The binder covers a surface of the DUF1653 domain-containing protein where several strands and their connecting loops present a mix of aromatic, aliphatic and positively charged side chains. It is an antibody Fv, with a heavy and a light chain.

Target: MSLQRGIYQHYKGNLYQVFSVAKHSETEEELVVYQCLYGDYSTWVRPLEMFTETLKMADGSIVPRFKLIQST

Starting design: VH: EVQLVQSGAEVKKPGASVKVSCKASGYTITKDDLHWVRQAPGQGLEWIGGILSDDGQTIYRRKFQGRVTMTADTSTSTVYMELSSLRSEDTAVYYCARDKRPEPFYWGQGTLVTVSS VL: DVQVTQSPSSLSASVGDRVTITCRSSQSVPYYENIYLLSWYLHKPGKAPQLLIYEASYRASGVPDRFSGSGSGTDFTLTISSLQPEDFATYYCMQLYNSMYTFGQGTKVEIK

The two are predicted to dock like this:
């Protein structure tokens, strides 16, 4: 499944730029390609399923681990 | 349940370095963020830094930047904090803490580091 | 760096008193999906800190209901509705901002 490119916020507040979703050439797993917008500004990949996971908060609400805040 | 067991007390001279270890039961120490907090005698709690699980980056309080290094060894389920150029004011109990949702921080037992001439 | 200031720095109280401790941050505490990432700890000498409140207003497991937390933005409050003998300790708020934690300087609650 495609993922909207843009600026995402991690629930702990840090920002990330999502560039694309790539496919692993050997396993065909979908990987989100993103850059930390803090620290060393390094580029990482994360399985799509893990990037799009949700969290259960204390009030019982279900929220995204990474929330889209601005499309690019 | 993950338990955090820290290395024993250390006595160091000014200018030396100390490396404190924090061993997790289980083998997923980088699954959650792991942080270090200290308390000097008569002082409050002070966050030093942490290792972030989502990207493996270390983040340090500016005061400690350049003197602290935090590393993880997943093969032994152990995290280390090394503090260099020790001064007497670095005398403190050092805690490691696992930052597990939803309740922050499950603490190790603490490690006393004494810096004296 | 974020600065977190607690008020008061210390107080004297009797068993049964209502105690209120405030925590003010120099930056708005991150508000993610209606959740503030701010916690309150109780700390006694020789022991690891004990979590009381997380996400600003939720009691940790096993924490008595005399403890409550509230607040928003930069201003947060811990309330102990009826102080008990075991509650004489130092209390800390802890704020998360961009994966960095900051503790308040602490509030020492002493027996009168």
């Amino acid at each position: 499944m495609s993922l909207q490119r843009g600026i995402y916020q991690h629930y702990k507040g840090n920002l990330y730029q999502v560039f694309s979703v790539a496919k692993h050439s050997e396993t065909e797993e979908e990987l989100v390609v993103y850059q930390c917008l803090y620290g060393d500004y390094s580029t990482w990949v994360r399985p799509l399923e893990m990037f799009t996971e949700t969290l259960k908060m204390a009030d019982g609400s279900i929220v995204p681990r990474f929330k889209l805040i601005q499309s690019t | 349940e993950v338990q955090l067991v820290q290395s024993g007390a250390e006595v160091k001279k000014p200018g030396a370095s100390v490396k404190v270890s924090c061993k997790a039961s289980g083998y997923t120490i980088t699954k959650d963020d792991l942080h270090w907090v200290r308390q000097a005698p008569g002082q409050g709690l002070e966050w030093i830094g942490g290792i972030l699980s989502d990207d493996g980056q270390t983040i340090y309080r500016r005061k400690f930047q350049g003197r602290v290094t935090m590393t993880a060894d997943t093969s032994t389920s152990t995290v280390y904090m090394e503090l260099s150029s020790l001064r007497s004011e670095d005398t403190a109990v050092y805690y490691c803490a696992r930052d597990k949702r939803p309740e922050p921080f499950y603490w190790g037992q603490g490690t006393l580091v004494t810096v004296s001439s | 760096d974020v600065q977190v200031t607690q008020s008061p720095s210390s107080l004297s109280a009797s068993v049964g008193d209502r105690v209120t401790i405030t925590c003010r941050s120099s930056q708005s505490v991150p508000y993610y999906e209606n959740i503030y990432l701010l916690s309150w700890y109780l700390h006694k000498p020789g022991k690891a800190p004990q979590l009381l409140i997380y996400e600003a207003s939720y009691r940790a497991s096993g924490v008595p209901d005399r403890f409550s937390g509230s607040g928003s933005g930069t201003d947060f409050t811990l309330t102990i509705s009826s102080l008990q003998p075991e509650d004489f300790a130092t209390y800390y708020c802890m704020q998360l901002y961009n994966s960095m934690y900051t503790f308040g300087q602490g509030t020492k609650v002493e027996i009168k």

Numbering is sequential along each chain rather than by an antibody scheme. Binder residues are labelled heavy or light, and unlabelled residues belong to the target.

At the start, both CDR3 loops meet the target loop carrying Y11 and K12. Heavy CDR2 reaches H10, Y16, R46 and R65, while light CDR1 and CDR2 cover the stretch from M57 to K67. Each variant is compared with its parent, the best design so far. All structures and outcomes here are computed predictions about the interface, not measurements.

## Variant 1

Heavy D54N/light E55I has much lower predicted affinity. In the parent, heavy D54 hydrogen-bonds to H10 and forms salt bridges with R46 and R65, while light E55 bonds to the A58 backbone. The variant cannot be placed reliably. Removing a negative charge beside arginines is plausibly costly, but isoleucine also gives up side-chain hydrogen bonding.

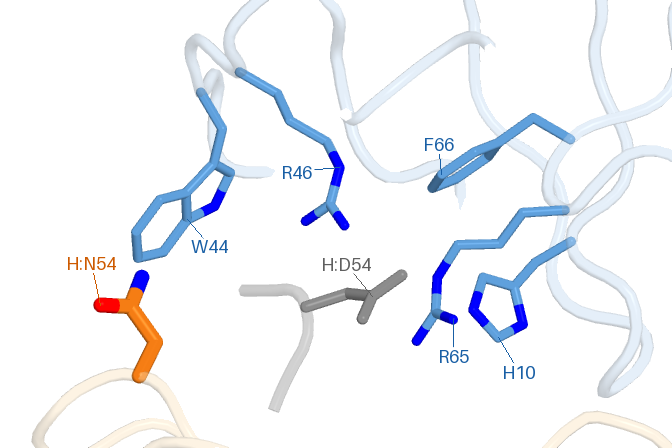
Heavy D54N laid onto the parent's pose, with the old side chain gray, the new one orange, and target residues including H10, R46 and R65 blue. Only one of the repeated predictions is pictured each time, with dashes for its possible hydrogen bonds; some don't hold up in repeat predictions, and the text doesn't count them.

## Variant 2

Light Y32R/S99W lowers predicted affinity. The light Y32 ring lies against Y11, V63 and K67, and light S99 hydrogen-bonds to K12 and N14. The new contacts are uncertain, though arginine may be a poor substitute for a ring beside the positive K67.

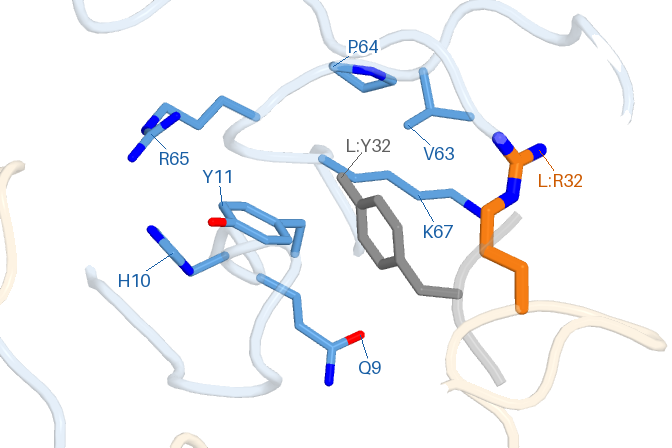
Light Y32R near target Y11, V63, P64 and K67.

## Variant 3

With heavy D33F/light S99Q, predicted affinity is far lower. Heavy D33 pairs with the charge of K12 in the parent, which phenylalanine cannot do. That is one likely cost, but without a dependable structure the glutamine's part remains open.

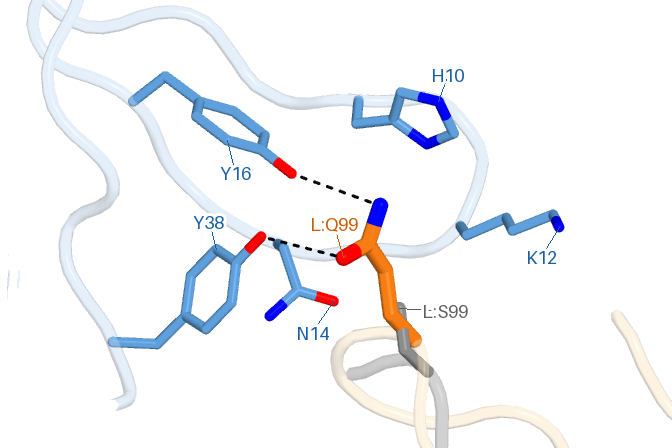
Light S99Q beside target K12, N14 and Y16.

## Variant 4

Light L96Y/S99Y gives much lower predicted affinity. Light L96 rests against K12, and light S99 binds it backbone to backbone. The larger tyrosines may crowd this lysine, although no clear binding pose emerges to confirm it.

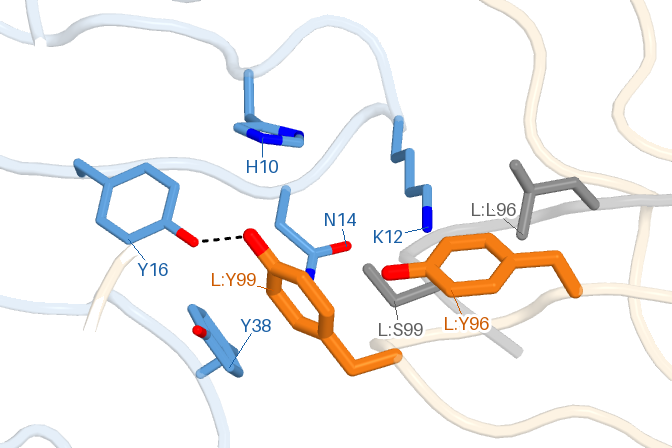
Light L96Y/S99Y with target H10, K12, N14, Y16 and Y38.

## Variant 5

For heavy Q57N/light E55L, predicted affinity falls sharply. The parent residues hydrogen-bond to D40 and the A58 backbone, respectively. The variant's geometry is unresolved, but the shorter asparagine may fail to reach D40, and a leucine side chain cannot replace glutamate's bond.

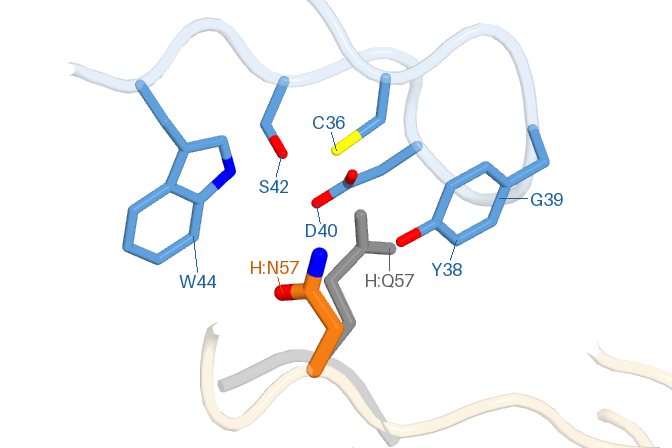
Heavy Q57N near target Y38, D40 and S42.

## Variant 6

Heavy D55L/light Y32F/light S99F leaves predicted affinity about the same, and the parent stays. Heavy L55 loses the hydrogen bonds to Y16 and Y38, light F32 loses those to the P64 and K67 backbone, and light E33 lets go of K67. Meanwhile light F99 keeps the backbone bond to K12 and settles against H10, Y16 and Y38. New packing may offset the lost polar contacts.

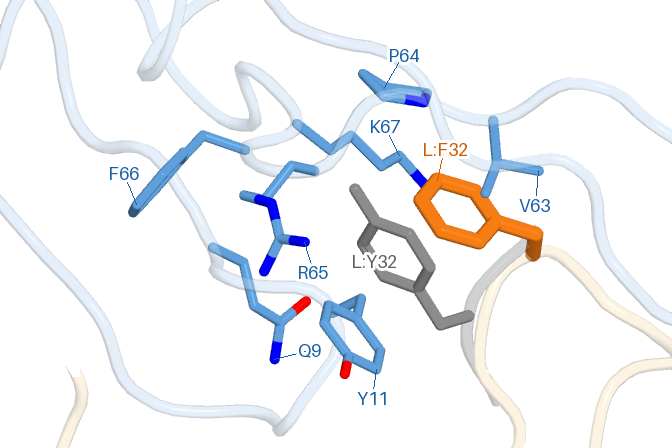
Light Y32F among target Y11, V63, P64 and K67.

## Variant 7

Light E55R/Y58H has lower predicted affinity. Both original residues touch A58, and light Y58 also lies against D59. A reversed charge and a smaller ring could disturb the fit to this loop, but the modelled pose is too uncertain to say how.

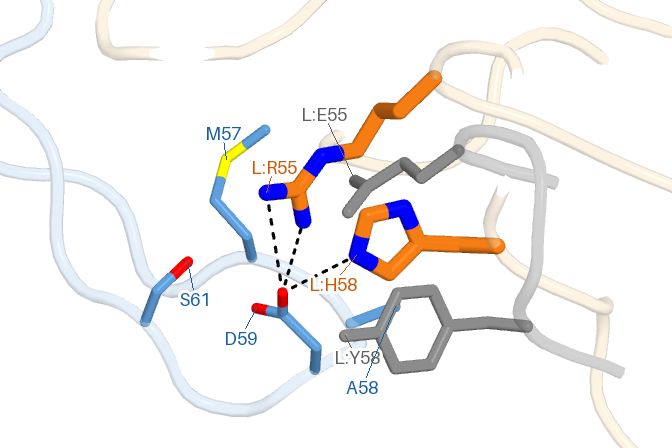
Light E55R/Y58H beside target M57, A58, D59 and S61.

## Variant 8

Heavy R101K/light Y32F/light S99G lowers predicted affinity. Heavy K101 still touches Y11 but loses arginine's contacts with L55, K56 and M57. Light F32 retains packing without tyrosine's hydrogen bonds, and light G99 loses the bond to N14. Light N98 also releases the K12 backbone. These losses probably add up, with nothing gained in return.

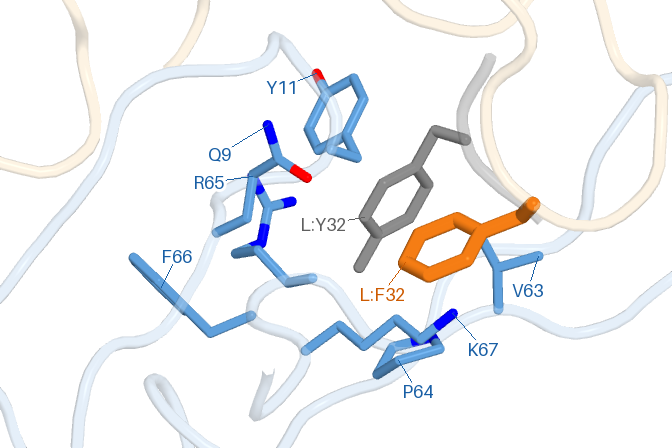
Light Y32F with target Y11, V63 and K67.

## Variant 9

Predicted affinity is far lower for heavy D33L/light Y32F. Leucine cannot keep the salt bridge to K12, and phenylalanine lacks tyrosine's hydroxyl. No trustworthy pose is available. Since light Y32F also appears in the neutral variant 6, suspicion falls more on heavy D33L, though neither is tested alone.

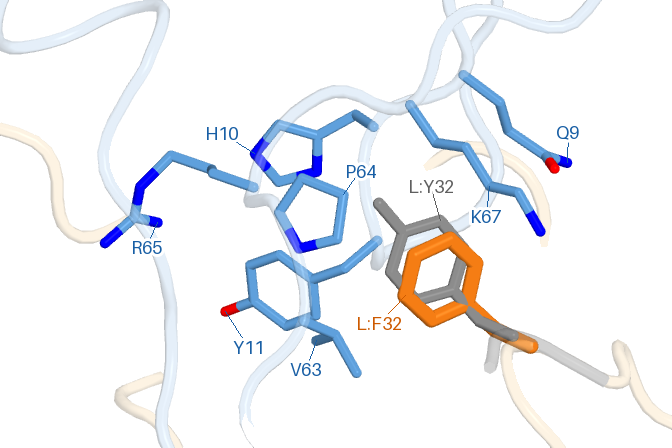
Light Y32F near target H10, Y11, P64 and K67.

## Variant 10

With heavy D55L/R101N, predicted affinity is essentially unchanged, and the parent is retained. Heavy L55 trades hydrogen bonds for packing against H10, Y16 and F66, while heavy N101 only grazes the surface that arginine covered. A hydrophobic gain at one site may balance a loss at the other.

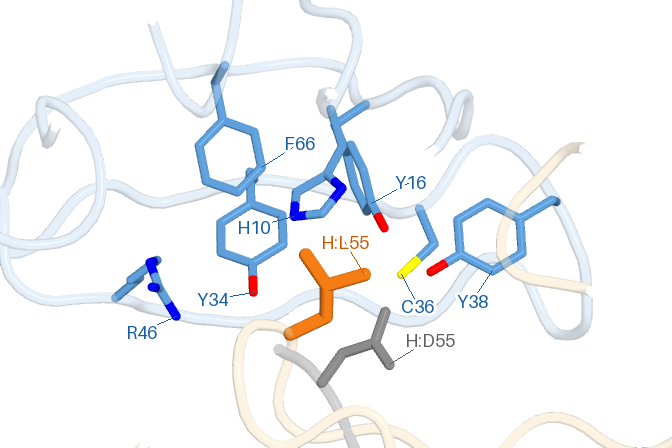
Heavy D55L among target H10, Y16, Y38 and F66.

## Variant 11

Heavy D33R/R101I gives lower predicted affinity. The first mutation puts a positive charge where aspartate paired with K12, and the second removes the arginine that bonds to the K56 backbone. Repulsion from K12 is a reasonable guess, but the new arrangement is not reliably modelled.

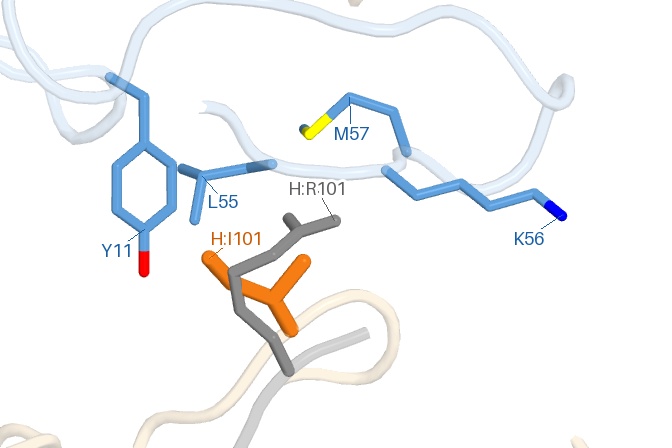
Heavy R101I beside target Y11, L55, K56 and M57.

## Variant 12

Heavy G56H/light N98Y has higher predicted affinity and becomes the parent. Heavy G56 has no steady contact, whereas histidine reaches W44. Light Y98 lies against G13 in place of asparagine's backbone bond to K12, and heavy Q57 gains contacts with Y38 and S42. The added rings appear to extend the covered surface, though their contributions cannot be separated.

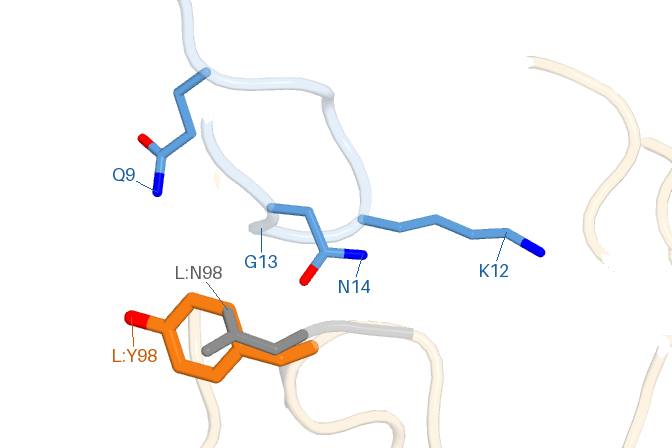
Light N98Y near target Q9, K12, G13 and N14.

## Variant 13

For heavy D54W/light Y32L/light I35S, predicted affinity is much lower. The mutations remove the acid paired with R46 and R65, the ring against Y11 and V63, and the aliphatic group against M57. Any of these could matter, and the variant has no well-defined pose to distinguish them.

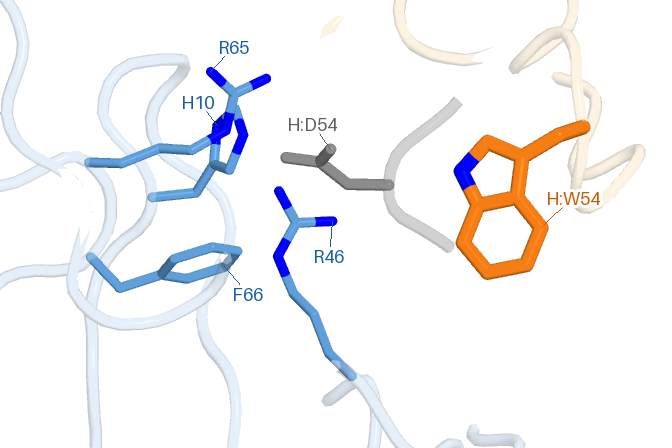
Heavy D54W laid onto the parent's pose, with target H10, R46, R65 and F66.

## Variant 14

Heavy S53Y/light E33F raises predicted affinity, and both mutations are carried forward. Light F33 gives up the salt bridge to K67 but spreads across V63, P64 and K67, suggesting that this patch suits a nonpolar ring. Heavy Y53 only brushes R46, where serine made no lasting contact. Indirect changes may also count: heavy H56 bonds to Y34, and heavy D55 replaces heavy D99 as a partner of K12.

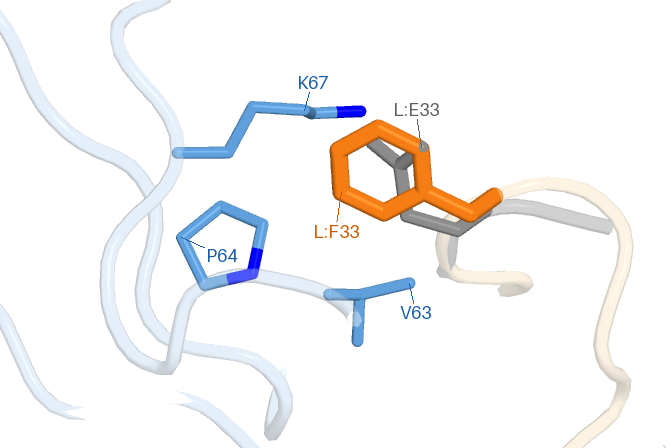
Light E33F beside target V63, P64 and K67.

## Variant 15

With light F33L/Y98F, predicted affinity is lower. Light L33 no longer reaches P64, and light F98 keeps G13 but loses N14. K12 also switches back from heavy D55 to heavy D99. The smaller side chains seem to cover the surface less completely.

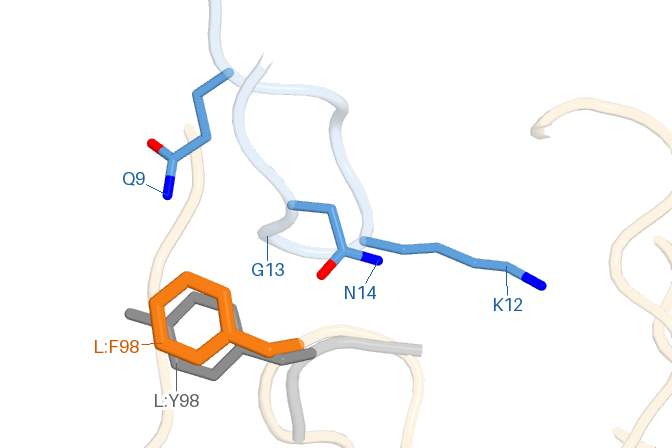
Light Y98F with target Q9, K12, G13 and N14.

## Variant 16

Predicted affinity is higher for heavy D55I/light P30L, which becomes the parent. Heavy I55 exchanges aspartate's contacts with K12 and Y38 for packing against H10 and Y16, while heavy D99 resumes its salt bridge to K12. Light L30 reaches K12 and G13, where proline had no stable contact. Added nonpolar contact, with the lysine's charge still paired, may explain the gain.

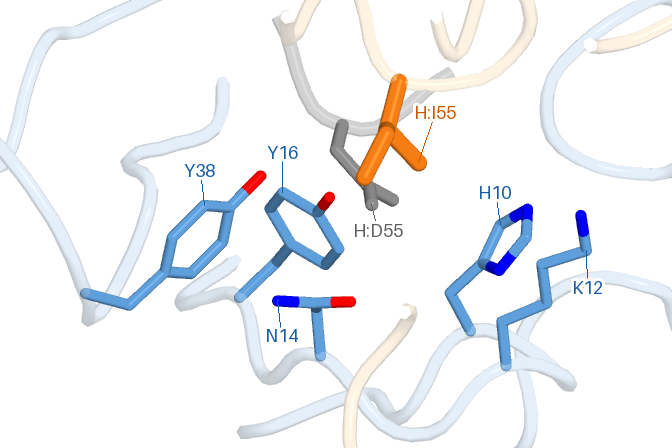
Heavy D55I among target H10, K12, Y16 and Y38.

## Variant 17

Heavy L52F/R101E/P102T gives higher predicted affinity, and all three mutations are kept. Heavy F52 adds packing against K12. Heavy E101 leaves L55 and K56 but stays against Y11, bonds through its backbone to K12 and forms a salt bridge with R65. Heavy T102 meets Y11 and M57, whereas proline only skimmed K56. K12 loses its salt bridge to heavy D33 and gains a hydrogen bond from light Y101. Better charge matching and fuller packing plausibly share the credit.

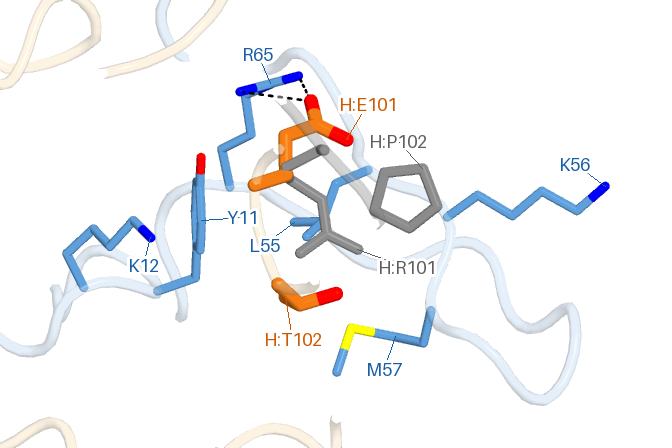
Heavy R101E/P102T near target Y11, K12, M57 and R65.

## The resulting design

Variant 17 is the best overall, with much higher predicted affinity than the start and a confidently modelled interface. It carries heavy L52F/S53Y/D55I/G56H/R101E/P102T and light P30L/E33F/N98Y.

Final design: VH: EVQLVQSGAEVKKPGASVKVSCKASGYTITKDDLHWVRQAPGQGLEWIGGIFYDIHQTIYRRKFQGRVTMTADTSTSTVYMELSSLRSEDTAVYYCARDKETEPFYWGQGTLVTVSS VL: DVQVTQSPSSLSASVGDRVTITCRSSQSVLYYFNIYLLSWYLHKPGKAPQLLIYEASYRASGVPDRFSGSGSGTDFTLTISSLQPEDFATYYCMQLYYSMYTFGQGTKVEIK

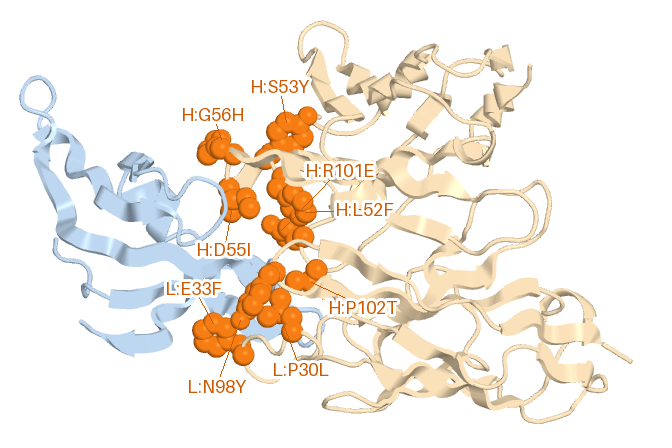
The whole final complex, with the target pale blue, the binder pale orange and side chains that differ from the start as orange spheres.

Because mutations always come in groups, preferences at single positions are inferences. The predictions favor acids facing the target's basic center: heavy D54 at R46 and R65, heavy E101 at R65, and heavy D99 at K12. They also favor enclosing K12 with nonpolar side chains at heavy 52, light 30 and light 96, while light S99 holds its backbone.

Around this center, the predictions favor broader packing. That means rings at light 32 and 33 over V63 and K67, tyrosine at light 98 over G13, histidine at heavy 56 against W44, and threonine at heavy 102 against Y11 and M57. Heavy 55 accepts an aliphatic side chain against H10 and Y16, although the leucine variants only break even.

The changes to avoid are those that consistently accompany lower predicted affinity: replacing heavy D54, replacing light E55 beside the A58 backbone, or removing the ring at light 32. Heavy D33 is also best retained, even though its salt bridge is absent from the final model. Paired tyrosines at light 96 and 99 are disfavored, as is trimming light F33 and Y98 together.